The target is a ketosteroid isomerase-related protein from Chloroflexota, and the sequence shown may be only one domain of it. The binder is a minibinder of 69 residues. Every structure and every outcome described here is computed: each verdict reflects how a structure prediction model sees the interface, and nothing has been measured at the bench.

Target sequence: MEESVRAVLALWDAFDHLDFDAAGALLADDFVCEWPQSGERIRGRANFVAVNAHYPGRWRIRVLRVVAGGDEVVTEVEATWGEEKARAISFFRVRNGRICHLREFWPEPYPAQAWRAAWVEQG

Starting binder sequence: MERLSRELFRRIAALLKEIIETSKSIQYIYTLKAVLEYLEENAESEDDEEAVRKLARLLDRRYERIRRR

The site is mostly a face of β-strands on the target. Its middle is greasy, with V67, V74, I89, F91 and F105, and charged side chains surround it: R65, E72, E76, R87, R93 and R103. Loop residues Q37, W106 and P107 extend it at one side.

The starting binder covers this face with an N-terminal loop and two helices. In the loop, E2 forms a salt bridge with target R93, L4 rests on F91, and S5 hydrogen-bonds to E72. On helix 1, L8, I12 and L15 cover the valines and their neighbors, R11 hydrogen-bonds to the backbone of A68, and E18 pairs with R65. On helix 2, Y28 reaches E76 and R87, while T31, A34, V35 and Y38 lie along I89, F91, F105 and W106. This design is the reference for the first trial.

Trial 1 is Y38M, on helix 2. The swap is predicted to be badly damaging, and the reference stays as it is. Y38 lies against the target's F91, R103 and F105 and also hydrogen-bonds to R103. M38 keeps all three contacts but not the hydrogen bond, which a methionine side chain is poorly suited to replace. That loss is a likely part of the drop. The binder's loop also suffers, as L4 leaves F91 and S5 gives up its hydrogen bonds to E72.

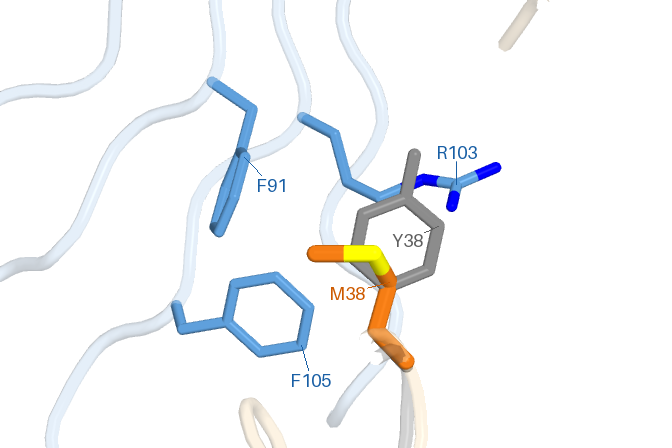
Y38M, with the old side chain in gray, the new one in orange and target residues F91, R103 and F105 in blue. Only one of the repeated predictions is pictured each time, with dashes for its possible hydrogen bonds; the description keeps to bonds found in a majority of the models.

Trial 2 is T31D, also on helix 2. Predicted binding is greatly reduced, so the reference is kept. T31 sits against the target's F105 and W106, two aromatic residues. The model does not settle on a placement for D31, so there are no new contacts to read. A negative charge probably suits this aromatic patch less well than a small, uncharged threonine.

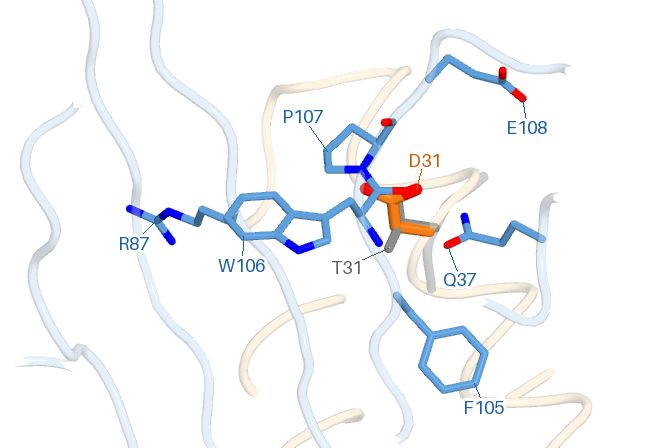
T31D laid onto the earlier design's pose, with target residues Q37, R87, F105, W106, P107 and E108.

Trial 3 joins two neighbors on helix 2, A34V + V35D. Together they are predicted to be severely damaging, and neither is carried forward. In the reference, A34 touches the target's Q37 and F105, and V35 sits among I89, F91 and F105. Neither new side chain is placed with confidence. A charged aspartate in V35's greasy surroundings is the likelier culprit, but the pair was tried as one, so A34V cannot be cleared.

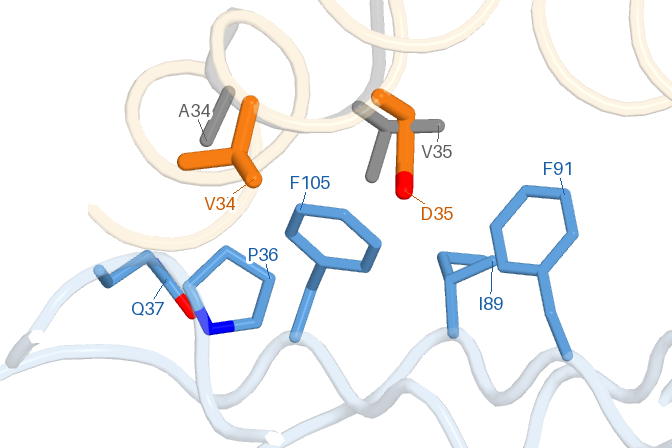
V35D and A34V laid onto the earlier design's pose, with target residues P36, Q37, I89, F91 and F105.

Trial 4 is Q27A + A34D. Predicted binding is reduced, plainly though less drastically than in the trials above, and the reference stands. Q27, near the start of helix 2, rests on the target's E108; A27 keeps that contact and adds a hydrogen bond between the two backbones. D34 still touches Q37 and F105 and gains a hydrogen bond to Q37. On paper the contacts look as good as before, so they do not explain the loss. One possibility is that a charge beside F105 costs more than the new hydrogen bond returns.

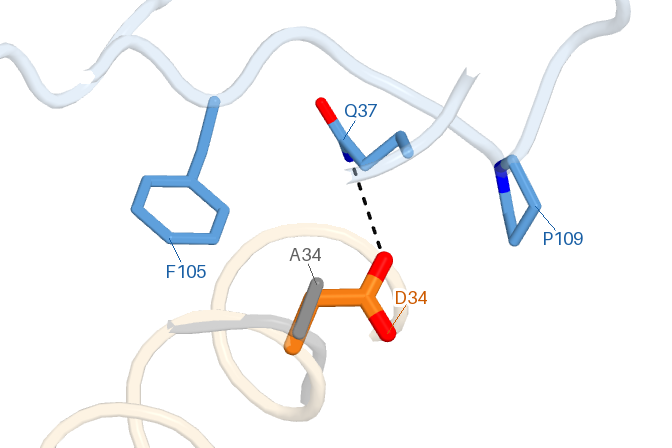
A34D, with target residues Q37, F105 and P109.

Trial 5 is Q27H alone. The swap is predicted to be tolerated: binding comes out about the same, and the reference is not replaced. The glutamine's contact with the target's E108 disappears, and H27 only grazes P107. Since losing the E108 contact changes so little, this position probably contributes little to the interface.

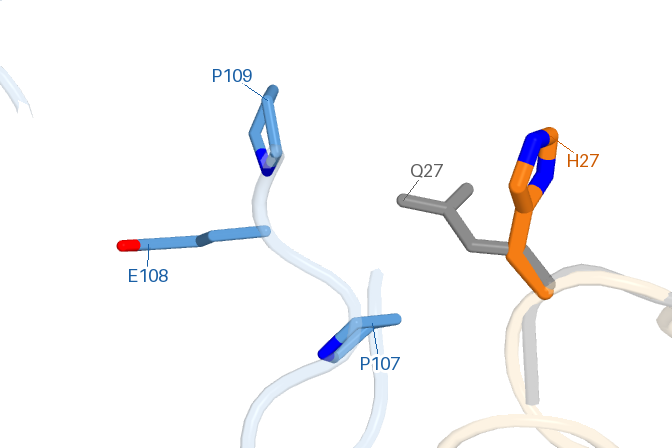
Q27H, with target residues P107, E108 and P109.

Trial 6 pairs a loop residue with a helix 2 residue, L4M + Y28S. Predicted binding is greatly reduced, and the reference remains. L4 had rested on the target's F91; M4 holds no lasting contact. Y28 had hydrogen-bonded to E76 and lain against R87; S28 does neither, plausibly because serine is much smaller than tyrosine. The whole binder also sits differently, S5 loses its hydrogen bonds to E72, and L8 comes away from V74. The two swaps cannot be told apart here.

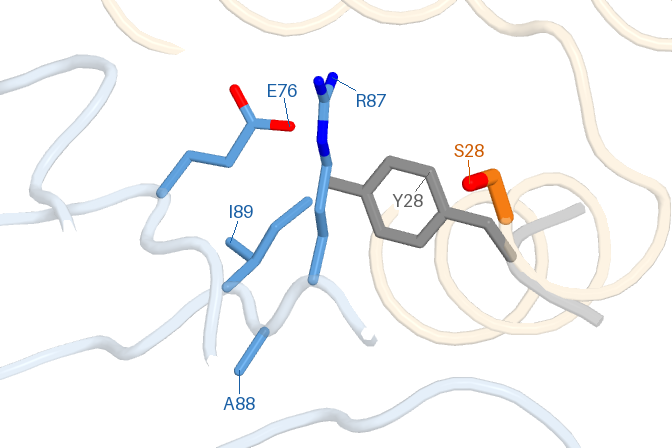
Y28S, with target residues E76, R87, A88 and I89.

Trial 7 is E2R + V35I. The pair is predicted to be strongly damaging and is not adopted. In the binder's loop, E2 forms a salt bridge with the target's R93; R2 stays in contact but sets one positive charge beside another. On helix 2, I35 keeps the valine's contacts with I89, F91 and F105, while neighboring A34 loses touch with Q37. The reversed charge is the more obvious fault, although V35I was not tested by itself.

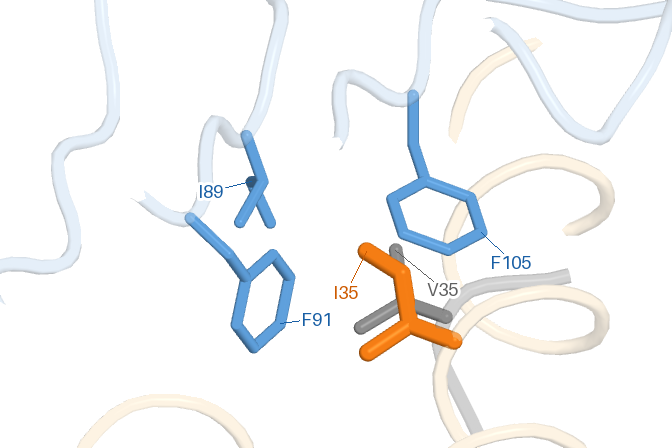
V35I, with target residues I89, F91 and F105.

Trial 8 is L32A, on helix 2. Predicted binding falls sharply, and the reference holds. L32 makes only a slight contact with the target's I89, and A32 is not placed with confidence. So faint a contact cannot account for so large a loss, and the cause stays open. What can be said is that the model favors leucine over the smaller alanine here.

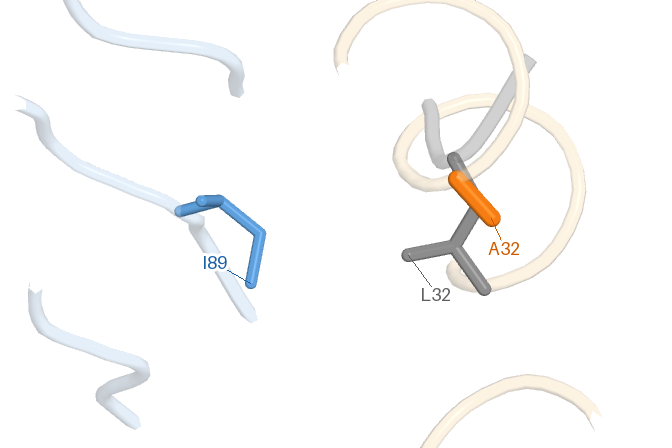
L32A laid onto the earlier design's pose, with target residue I89.

Trial 9 is Y28R. This single swap is predicted to be highly damaging, so Y28 stays in the reference. R28 does gain something: a salt bridge with the target's E76 in place of the tyrosine's hydrogen bond, with R87 still in contact. But it also brings a positive charge close to R65 and R87, and that repulsion may outweigh the gain. Elsewhere, S5 loses a hydrogen bond to E72, and E18 no longer touches R65.

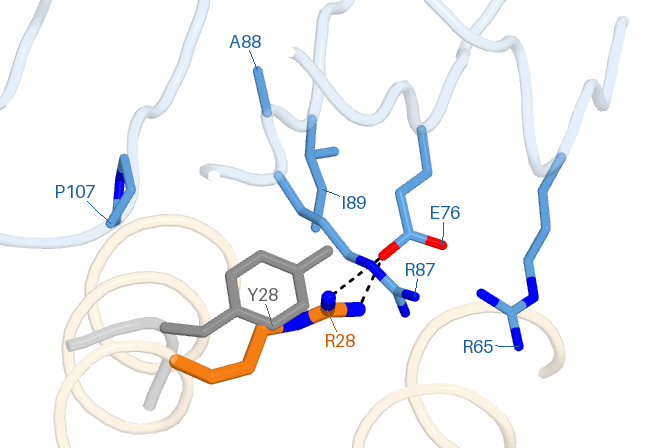
Y28R, with target residues R65, E76, R87, A88, I89 and P107.

Trial 10 is R11S + T31L, one swap on each helix. Predicted binding is much reduced, and neither change is kept. R11's side chain hydrogen-bonds to the backbone of the target's A68; the shorter S11 merely brushes V67. L31, by contrast, holds F105 and W106 and adds A88, I89 and P107. Q27 and Y30 also pick up contacts, with E108 and P109. Against that, E18 leaves R65 and Y38 loses its hydrogen bond to R103. The loss of R11's hydrogen bond may matter, but the trial cannot separate it from T31L. It does show that more greasy contact is no guarantee of a better prediction.

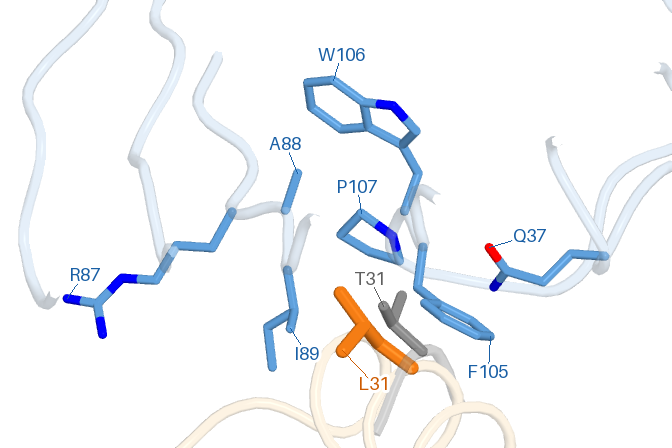
T31L, with target residues Q37, R87, A88, I89, F105, W106 and P107.

Trial 11 is T31R. The swap is predicted to be very damaging, and the reference is unchanged. As with T31D, the model gives the new side chain no dependable placement against the target's F105 and W106. Negative and positive charges both fail at this position, which suggests that charge itself, or the loss of threonine's compact shape, is the difficulty.

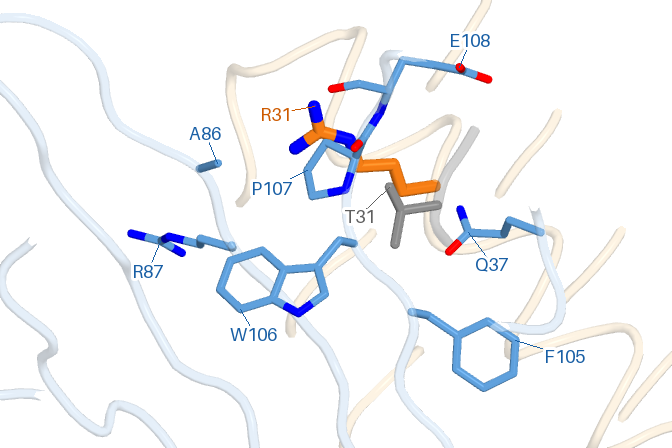
T31R laid onto the earlier design's pose, with target residues Q37, A86, R87, F105, W106, P107 and E108.

Trial 12 is M1D + Y28H. Predicted binding is again greatly reduced, and both swaps are dropped. M1, at the tip of the binder's loop, had no lasting contact, whereas D1 forms a hydrogen bond through its backbone to the target's R93. H28 keeps the tyrosine's hydrogen bond to E76 and its contact with R87. Y30 gains a contact with E108, and E18 loses R65. These changes are too small to explain the size of the drop, and the blame cannot be assigned to either swap.

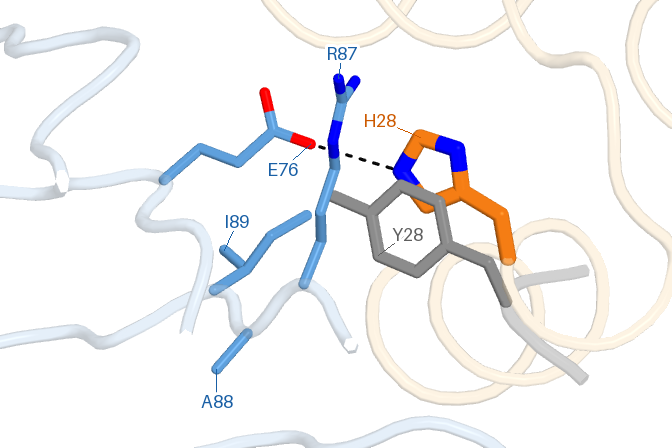
Y28H, with target residues E76, R87, A88 and I89.

Trial 13 is I19A, on helix 1. The swap is predicted to be advantageous, and the design carrying it becomes the new reference. I19 had rested on the target's R65 and E76; A19 hardly meets either. Isoleucine is a greasy side chain between two charged ones, so trimming it may cost little. Other contacts appear: R11 against V67, T22 hydrogen-bonded to R87, and L32 more firmly on I89. There is a price in the loop, where L4 leaves F91 and S5 loses its hydrogen bonds to E72, yet the overall prediction still improves.

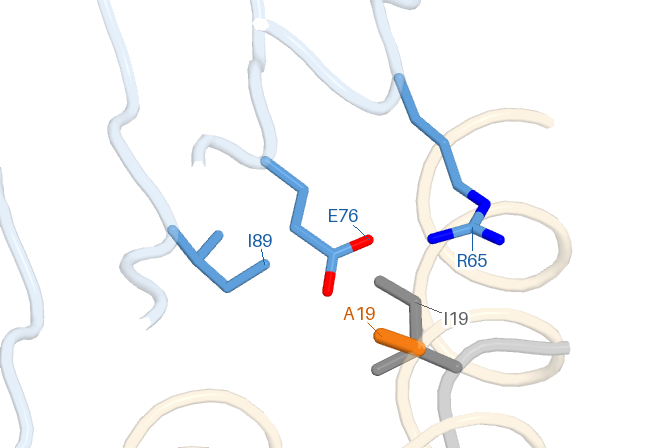
I19A, with target residues R65, E76 and I89.

Trial 14, built on the I19A design, is L15E + E18D, both on helix 1. The pair is predicted to be severely damaging, and the reference keeps L15 and E18. L15 covers the target's R65 and V67, and E18 lies against R65. Neither replacement is placed with confidence. A charge where leucine had covered V67 is a reasonable suspect, but the shorter acid at position 18 came with it and may share the blame.

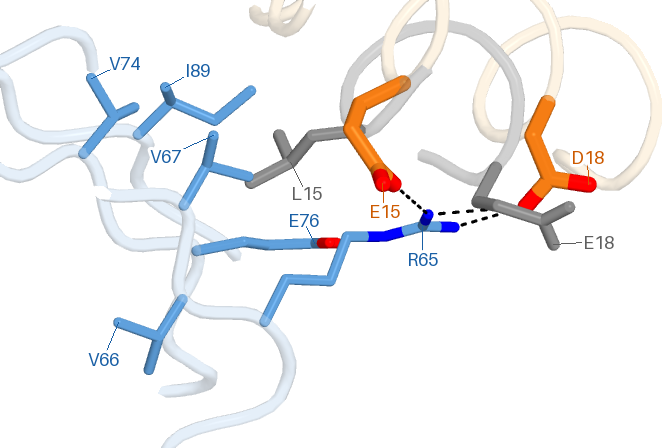
L15E and E18D, with target residues R65, V66, V67, V74, E76 and I89.

Trial 15 is V35M + Y38E, on helix 2. Predicted binding is greatly reduced, and the reference stays with I19A alone. V35 had contacted the target's I89, F91 and F105; Y38 had covered F91, R103 and F105 and hydrogen-bonded to R103. The model commits to no position for M35 or E38. Glutamate lacks the aromatic ring that tyrosine offers F91 and F105, which may matter more than its charge opposite R103. The effect of V35M remains unknown.

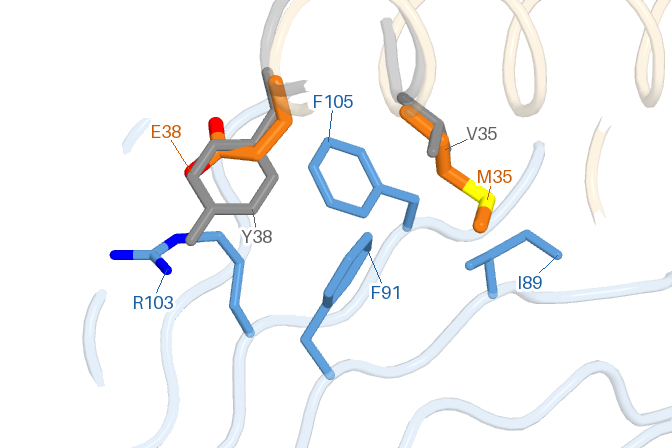
Y38E and V35M laid onto the earlier design's pose, with target residues I89, F91, R103 and F105.

Trial 16 is M1S + L8I, in the loop and on helix 1. Predicted binding is improved, and both swaps enter the reference. M1 had only brushed the target's E72 and R93, and S1 makes no lasting contact. I8 keeps A68 and E72 but gives up G69. The clearer change is nearby: L4 returns to F91, and S5 regains its hydrogen bonds to E72, one of them from its backbone. That recovered loop contact may explain the gain, though which swap brings it about cannot be said.

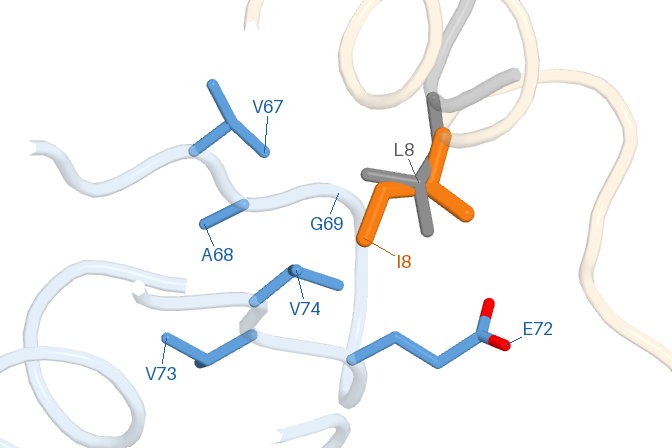
L8I, with target residues V67, A68, G69, E72, V73 and V74.

The best design overall is therefore the one from trial 16, which carries I19A, M1S and L8I. Its predicted binding is far better than that of the starting design, and the model is confident in its interface.

Final binder sequence: SERLSREIFRRIAALLKEAIETSKSIQYIYTLKAVLEYLEENAESEDDEEAVRKLARLLDRRYERIRRR

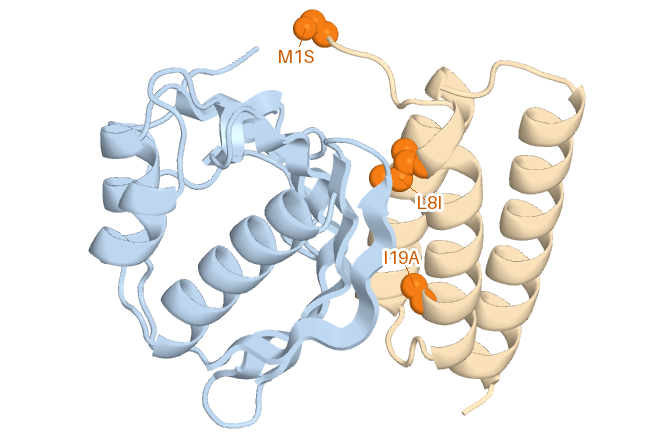
The whole final complex, with the target in pale blue, the binder in pale orange and the side chains that differ from the start as orange spheres.

Taken together, the predictions favor a binder that covers the target's greasy strands with fitted, uncharged side chains and answers the charges around them individually. On helix 2, Y38 is best left as tyrosine, which offers both a ring for F91 and F105 and a hydrogen bond to R103. Y28 also looks hard to replace beside E76 and R87: arginine fails alone, while serine and histidine fail only in company. T31 favors a small, uncharged side chain against F105 and W106, since either charge is damaging; leucine there remains unresolved. L32 should keep its bulk, even though its contact with I89 looks modest.

At V35, among I89, F91 and F105, valine is the safe choice, but every alternative was tried alongside another swap. The same caution applies to A34, where a small side chain is kept by default. On helix 1, the predictions favor leaving L15 greasy over V67, E18 acidic near R65, and R11 long enough to reach the backbone of A68, though none of these was tested alone. Position 19 is clearer: a small alanine is preferred to isoleucine between R65 and E76. Isoleucine at position 8 is favored only together with S1.

In the loop, an acid at position 2 suits R93, L4 suits F91, and S5 suits E72, the last judged from its contacts alone, as it was never changed. Position 27 appears free to vary, at least to histidine. The things to avoid are charges set against the greasy and aromatic patch, positive charges beside the target's arginines, and the assumption that added contacts mean better predicted binding.